The target is a DUF3800 domain-containing protein from Alphaproteobacteria.

Target sequence: MIDVNPLRDAILAAHDLSNVDEVYTFYYDETNNVRKLHLTPDGMNIRRPDCFVLGGIVHPGLPRPIDLGELRRVFRLQPSAREIKLKHLGGGEFRELLGCEKVELFLDWLTAQGFLVHYQVTDVLYWSTVDIVDSILTEMGKPRLIAMHLPIKDSLYTVLRDDVDGTAELLGRYSYPDVGRERRAAFVAELLDLVEYREHMLEHFPFYMLKGVLQAARGLDALPYLEDETPNVLIDGFGTFFSNRLCLFKNARHILDDEKQIEAYLEALGLCDGAVPLRHYRFANSQSEEGVQLSDLVAGLLGKLFTYVNRTPLDELAEDMAELSDRQRRSLKLLSRLLDRSTDECPAFAQYVISAEDQQRADFVLNVSTGGM

Starting minibinder: EEDEEDEEDDEEYQEYLEEEGKNLPPEIEILSELFKDTEEDRKHLREVLEEFAKIYKNTKYEPIVLQALKDLEEQ

Modelled complex:
């Protein structure tokens, strides 16, 4: 039995989050769930993982009926189709989807119905490597360096993502994250060499900060988050992301798409509010839950967006955004407004486990339609 | 409401810039504060000052950075 309040109180103390106590109904689906990300002799088991998205639609108040009749008619679904899927709206990558009439219609319909969206997006490679910096800064124990952890993480990730195959090979040679005490200095030395070879990819201040941190790390006695770990396992499930949202929004109702690994994980936790068991969530079959079907579409579309920005440098994004058609611009505007309204209602509806560079890329893309430039 | 370019204000602004030019550039000052404790920190800071002396070459900051490098070597 786990009391949600200590975790919740820590999050609220660290952030100024409004409306987390309000009564909402959340519907969930996920996209790009790799379940387990690990290193093999040939690299990662998934070479270029797409961004993981957990999320869907949310509305104020208790659960209410959702009528998909209009959407099913507009999408021209056959009566035998048991549920709406992203493939019914369109195909391809993010920009191709923005050009699809049904995507524009869907986004307009969500707004007209008063739905908001909630999501957590995760760059799984970024998330897999944050413990490198966290280990070093924790062991160095310098508060001012610890305060700089995000810029340092972003600088290292800029270097690591430049050659994902080479990064996977390096991590595999050290059984990352279980580098251990004896291989610690060699591991750090290789990271330092990699960073120095890629000096041109970083501005002067971030580069010298990262280089100095790595040089100092060669002399550390330990890397606490890189010892006594499961060798070669980068990510083992996403259950924590589900439980964190259930803990934060303890006064809400949560309807989740069936997922046996997640269901087992949450049941084992035994969430409670103080001593009172929480019963504020349930799993549902998507064929009988309209909110879960809508959430599949939302999570899928956001997965395409964030994967696109993850893979597209800012200068190429600027070229791509200049070439958008009128429909693509309209759909992007609808999406951007929907995301803005959602975070205006509750900032905690959106959570990012992605690099600051990718947050900037996403902001750039989403703001193109509102600035008219 | 943007009357910030009067000549009297510009003269005072130029004196401010001259006084600021006697101090280390802000990014070097931050790195100096972060990396001041060990011999490895001092070695790293030396590399930083050497590189920034190249970046600030032929600017009003070059002699200040070179003096900071000299001061570091005398410690």
């Amino acid at each position: 039995m786990i009391d949600v309040n200590p975790l919740r109180d820590a999050i609220l103390a660290a952030h100024d989050l409004s409306n987390v106590d309000e009564v909402y109904t959340f519907y969930y689906d996920e996209t790009n769930n790799v379940r387990k990300l690990h290193l093999t002799p040939d690299g990662m088991n998934i070479r270029r993982p797409d961004c993981f998205v957990l999320g869907g639609i949310v509305h104020p108040g208790l659960p209410r009926p959702i009528d998909l009749g209009e959407l099913r008619r507009v999408f021209r679904l056959q009566p035998s189709a048991r549920e709406i899927k992203l493939k019914h709206l369109g195909g391809g990558e993010f920009r191709e989807l923005l050009g699809c009439e049904k995507v524009e219609l869907f986004l307009d319909w969500l707004t007209a119905q008063g739905f908001l969206v909630h999501y957590q997006v995760t760059d799984v490679l970024y998330w897999s490597t944050v413990d490198i910096v966290d280990s070093i800064l924790t062991e160095m124990g310098k508060p001012r360096l610890i305060a700089m952890h995000l810029p340092i993480k972003d600088s290292l990730y800029t270097v690591l993502r430049d050659d994902v195959d080479g990064t996977a090979e390096l991590l595999g040679r050290y059984s990352y994250p279980d580098v251990g005490r004896e291989r610690r200095a060699a591991f750090v030395a290789e990271l330092l060499d990699l960073v120095e070879y890629r000096e041109h990819m970083l501005e002067h201040f971030p580069f010298y900060m990262l280089k100095g941190v790595l040089q100092a790390a060669r002399g550390l006695d330990a890397l606490p988050y890189l010892e006594d770990e499961t060798p070669n396992v980068l990510i083992d499930g996403f259950g924590t992301f589900f439980s964190n949202r259930l803990c934060l929004f303890k006064n809400a109702r949560h309807i989740l798409d069936d997922e046996k690994q997640i269901e087992a994980y949450l049941e084992a936790l035994g969430l409670c509010d103080g001593a009172v068991p929480l019963r504020h969530y349930r799993f549902a079959n998507s064929q009988s839950e309209e909110g879960v079907q809508l959430s599949d579409l939302v999570a899928g579309l956001l997965g395409k967006l964030f994967t696109y920005v993850n893979r597209t440098p800012l200068d190429e994004l600027a070229e791509d955004m200049a070439e958008l058609s009128d429909r693509q611009r309209r759909s992007l505007k609808l999406l951007s407004r929907l995301l803005d309204r959602s975070t205006d209602e509750c900032p905690a509806f959106a959570q990012y486990v992605i690099s600051a560079e990718d947050q900037q890329r996403a902001d750039f893309v989403l703001n193109v339609s509102t600035g008219g430039m | 409401e943007e009357d910030e370019e009067d000549e009297e204000d510009d003269e005072e602004y130029q004196e401010y810039l001259e006084e600021e030019g006697k101090n280390l550039p802000p990014e070097i000052e931050i790195l100096s504060e972060l990396f001041k404790d060990t011999e490895e920190d001092r070695k790293h800071l030396r590399e930083v000052l050497e590189e920034f002396a190249k970046i600030y070459k032929n600017t009003k900051y070059e002699p200040i950075v070179l003096q900071a490098l000299k001061d570091l070597e005398e410690q």

Every structure and outcome here is a computed prediction, with no binding measurements behind it.

## Variant 1: E33V, D41E, E51R

Together, these mutations reduced predicted binding, so the starting design remained the template. Binder E33 and D41 had formed salt bridges with target R144 and K142, while E51 lay against target Y208, near the like-charged E199. Valine gave up the charge at 33, which may have mattered, but the variant could not be placed reliably on the target, leaving its contacts unknown.

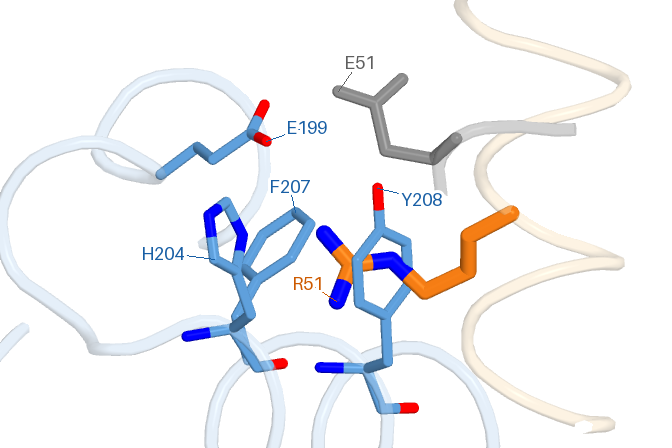
E51R overlaid on the template's pose near target E199, H204, F207 and Y208, with the old side chain gray, the new one orange and target residues blue. Here and below, any dashes link polar atoms that lie close in one sampled model; the text goes by what most predictions agree on, which may be fewer bonds.

## Variant 2: L31K, E40I, F52Y

The predicted effect was negative. In the template, L31 nestled against target F205 and M209, F52 touched target H204 and Y208, and E40 paired with target R218. No trustworthy pose emerged. Putting a charged lysine on a greasy patch was one plausible cost, and removing the acid at 40 was another.

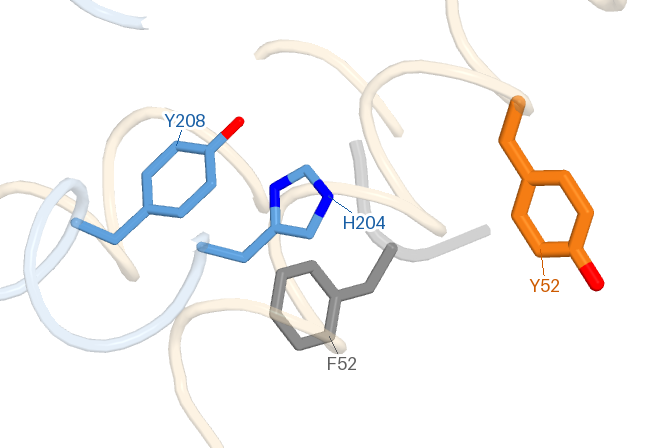
F52Y overlaid on the template's pose, beside target H204 and Y208.

## Variant 3: L34H, E40V, V48I

This set was predicted to destabilize the complex. L34, on the first helix, had rested on target R144, L145 and M209, a largely nonpolar surface that may suit histidine less well. E40V removed the partner of target R218, and V48I added bulk where the binder met target Y208. The variant's position on the target was uncertain.

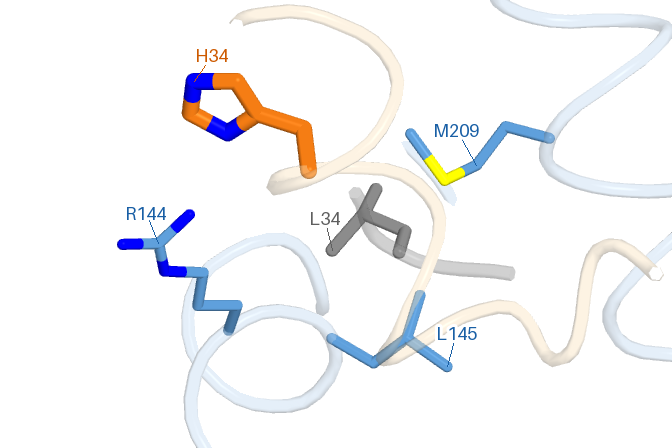
L34H superimposed on the template's pose, with target R144, L145 and M209.

## Variant 4: E33Y, D37Y, E47K

Predicted binding fell with these mutations. The three original acids had formed salt bridges with target R144, K142 and K211, respectively. Tyrosine cannot replace that charge, and lysine reverses it. Poorer charge matching was therefore a likely explanation, though there was no dependable pose to confirm it.

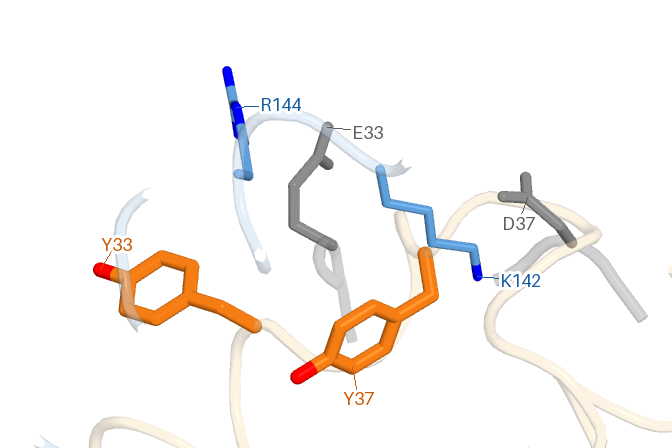
E33Y and D37Y laid over the template's pose, near target K142 and R144.

## Variant 5: F35Q, D41Y, E47M

This trio had a negative predicted effect. F35, in the loop after the first helix, had covered target L145 and G212, and glutamine offered a smaller, more polar surface. The other mutations removed the acids facing target K142 and K211. Any of these losses could have contributed, and the modelled docking was unreliable.

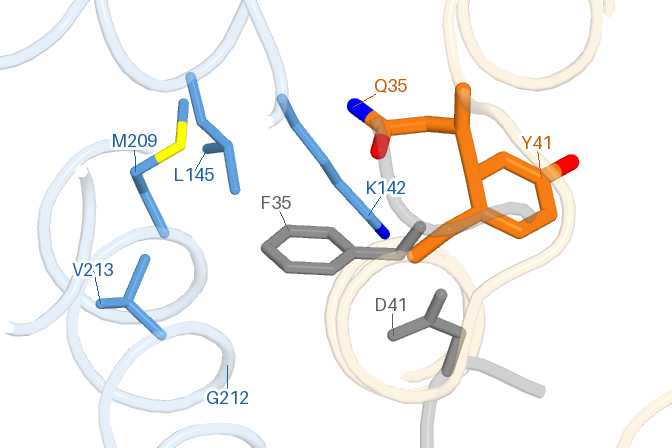
F35Q and D41Y overlaid on the template's pose, with target K142, L145, M209, G212 and V213.

## Variant 6: I30L, K57R, N58Q

Predicted binding was reduced, and the starting design was still the template. I30 had leaned on target F205, whereas loop residues K57 and N58 had no lasting hold on the target. All three swaps were conservative, and the old contacts did not explain why the variant lacked a convincing pose.

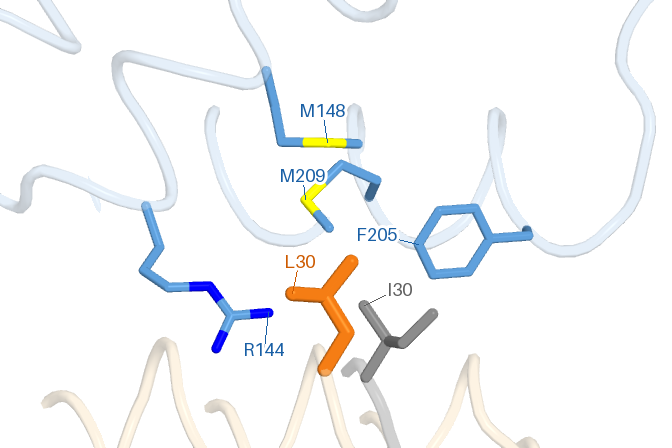
I30L with target R144, M148, F205 and M209.

## Variant 7: L34F, H44Y, E51Q

Predicted binding improved greatly, and this variant became the template. F34 kept the leucine's contacts with target R144, L145 and M209 and its backbone hydrogen bond to K142, while its larger ring also reached M148. On the second helix, Y44 lay against target K211, G212 and Q215. It retained the histidine's hydrogen bond to the backbone of target Y208 and exchanged the one to Q215 for one to the backbone of G212. Q51 stayed against target Y208 without placing a negative charge near E199.

Elsewhere, binder E20 gained contact with target H204, including a hydrogen bond to its backbone, despite coming close to the acidic E203. The salt bridges from binder E40, D41 and E47 disappeared. Fuller aromatic packing and less repulsion at 51 may have outweighed those losses, but no mutation could be credited alone.

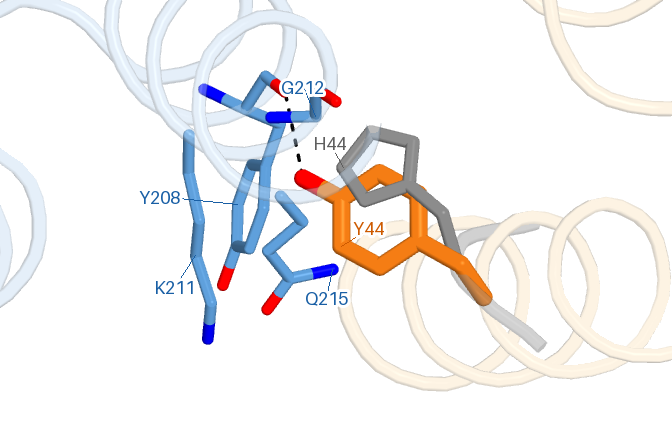
H44Y among target Y208, K211, G212 and Q215.

## Variant 8: E27N, K43A, F52L

The predicted effect was strongly negative, and variant 7 remained the template. N27 still touched target F205, L52 still touched target Y208, and position 43 had no stable contact before or after. Binder E20 even moved clear of target E203. Leucine may have covered target Y208 less well than phenylalanine, but the contacts did not account for so large a drop.

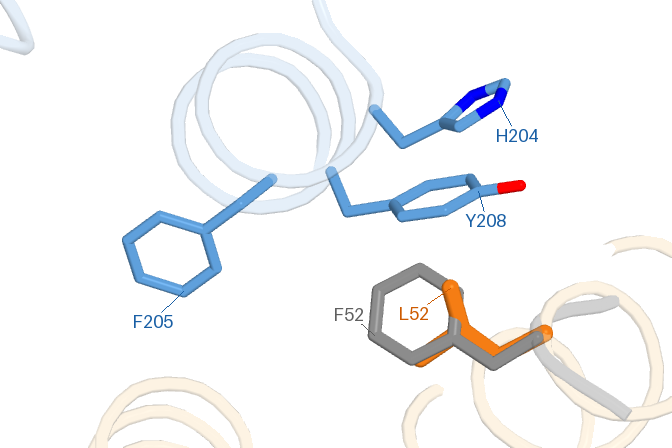
F52L next to target H204, F205 and Y208.

## Variant 9: I30L, N58Q, E74A

These mutations were predicted to destabilize the complex severely. In the template, I30 sat against target M148, F205 and M209, while N58 and the third helix's E74 made no persistent target contacts. No reliable pose was found, and the cause was unclear. I30L and N58Q had now failed together twice, without either being tested alone.

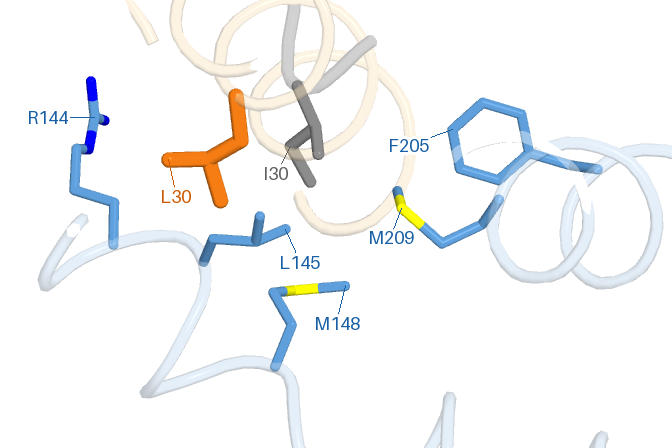
I30L beside target R144, L145, M148, F205 and M209.

## Variant 10: P25E, E27N, K57R

Predicted binding was improved, and all three mutations joined the template. N27 kept the glutamate's contact with target F205, while positions 25 and 57 still had no steady partner on the target. The new interaction was an additional hydrogen bond between binder E20 and target H204. Replacing proline may have let the first helix settle differently. Both E27N and K57R had appeared in losing variants, so those losses had not ruled them out.

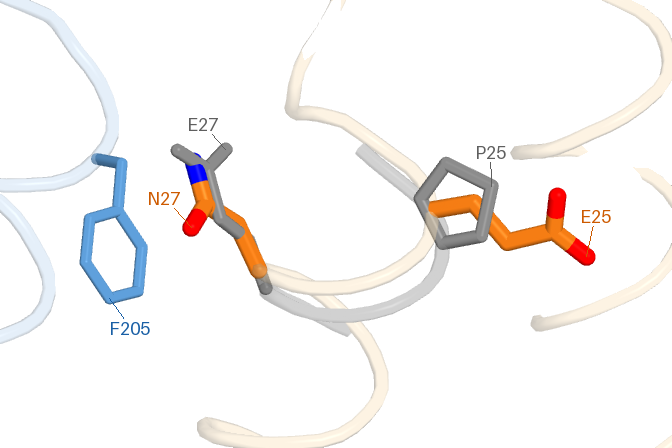
E27N and P25E, shown with target F205.

## Variant 11: Y13F, N27A, I30P

Predicted binding dropped sharply, leaving variant 10 as the template. Y13 had only grazed target H204, N27 had touched target F205, and I30 had rested on target M148 and F205. Proline lacks the backbone NH that a helix relies on, so it may have distorted this stretch of the interface. The pose was too uncertain to check.

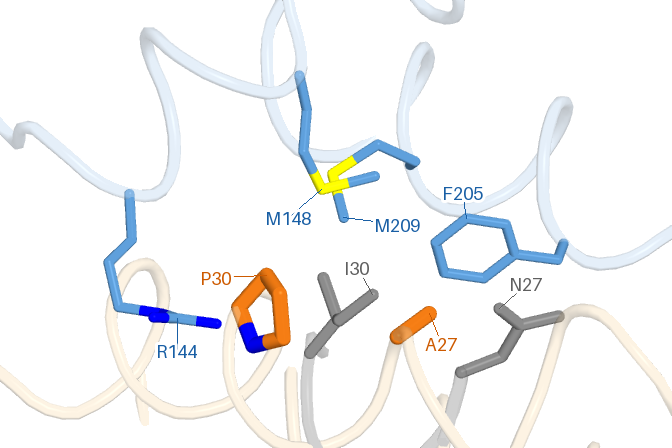
I30P and N27A near target R144, M148, F205 and M209.

## Variant 12: I30L, D41E, E62R

This combination was predicted to stabilize the complex and became the template. L30 preserved the isoleucine's contacts with target M148 and F205, and position 62 stayed free of steady target contacts. D41 had lost touch with the target, but E41 restored the salt bridge to K142, plausibly because glutamate reaches one carbon farther. D41E and I30L had both featured in losing variants, so their effects may have depended on the accompanying mutations.

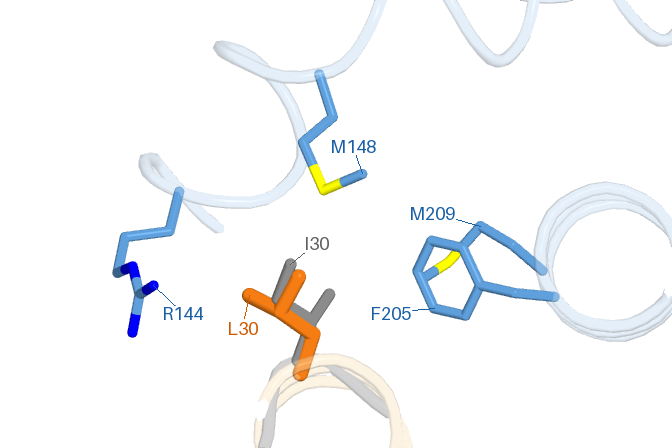
I30L alongside target R144, M148, F205 and M209.

## Variant 13: Y13F, L31Q, E41K

The mutations had a large negative predicted effect, and no credible pose was obtained. L31Q put a polar amide where leucine had met target F205 and M209. E41K replaced the acid paired with target K142 with a potentially repelling positive charge. Both seemed likelier causes than the change to Y13, which only brushed target H204, although Y13F had also been part of variant 11.

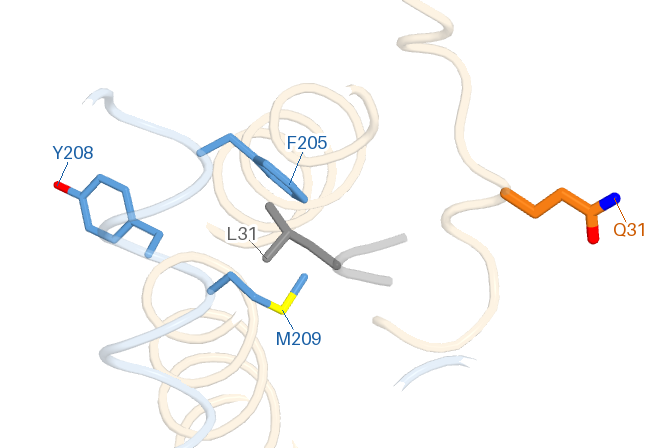
L31Q overlaid on the template's pose, with target F205, Y208 and M209.

## What the target wants

Variant 12 was the best overall, with a confidently modelled interface and far better predicted binding than the start. It carried P25E, E27N, I30L, L34F, D41E, H44Y, E51Q, K57R and E62R.

Final sequence: EEDEEDEEDDEEYQEYLEEEGKNLEPNIELLSEFFKDTEEERKYLREVLEQFAKIYRNTKYRPIVLQALKDLEEQ

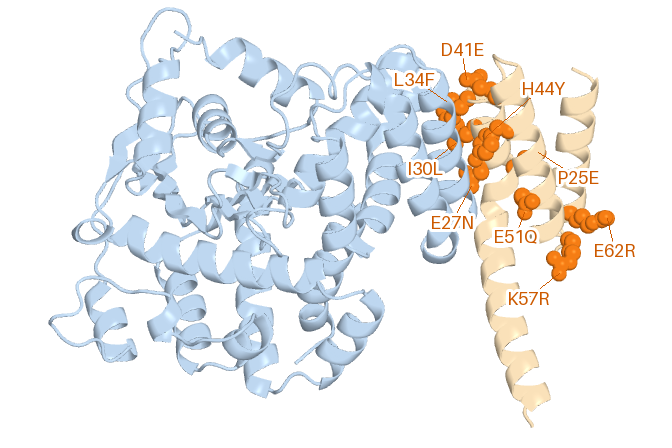
The whole final complex, with the target pale blue, the binder pale orange and side chains that differ from the start as orange spheres.

The predictions favored a hydrophobic core of binder L30, L31, F34 and F35 across target L145, M148, F205, M209 and G212. On the second helix, they favored tyrosine at 44, bonding to the backbone of target Y208 and G212, with V48, a neutral Q51 and an aromatic F52 against Y208. At the edges, they favored acids: binder E33 for target R144, D37 and E41 for target K142, and E20 for hydrogen bonds to target H204.

Since every mutation was tested in a group, the warnings are inferences. The predictions argued against polar or charged residues at binder positions 31, 34 and 35, proline at 30, leucine at 52, and removing or reversing the negative charges that face target K142 and R144.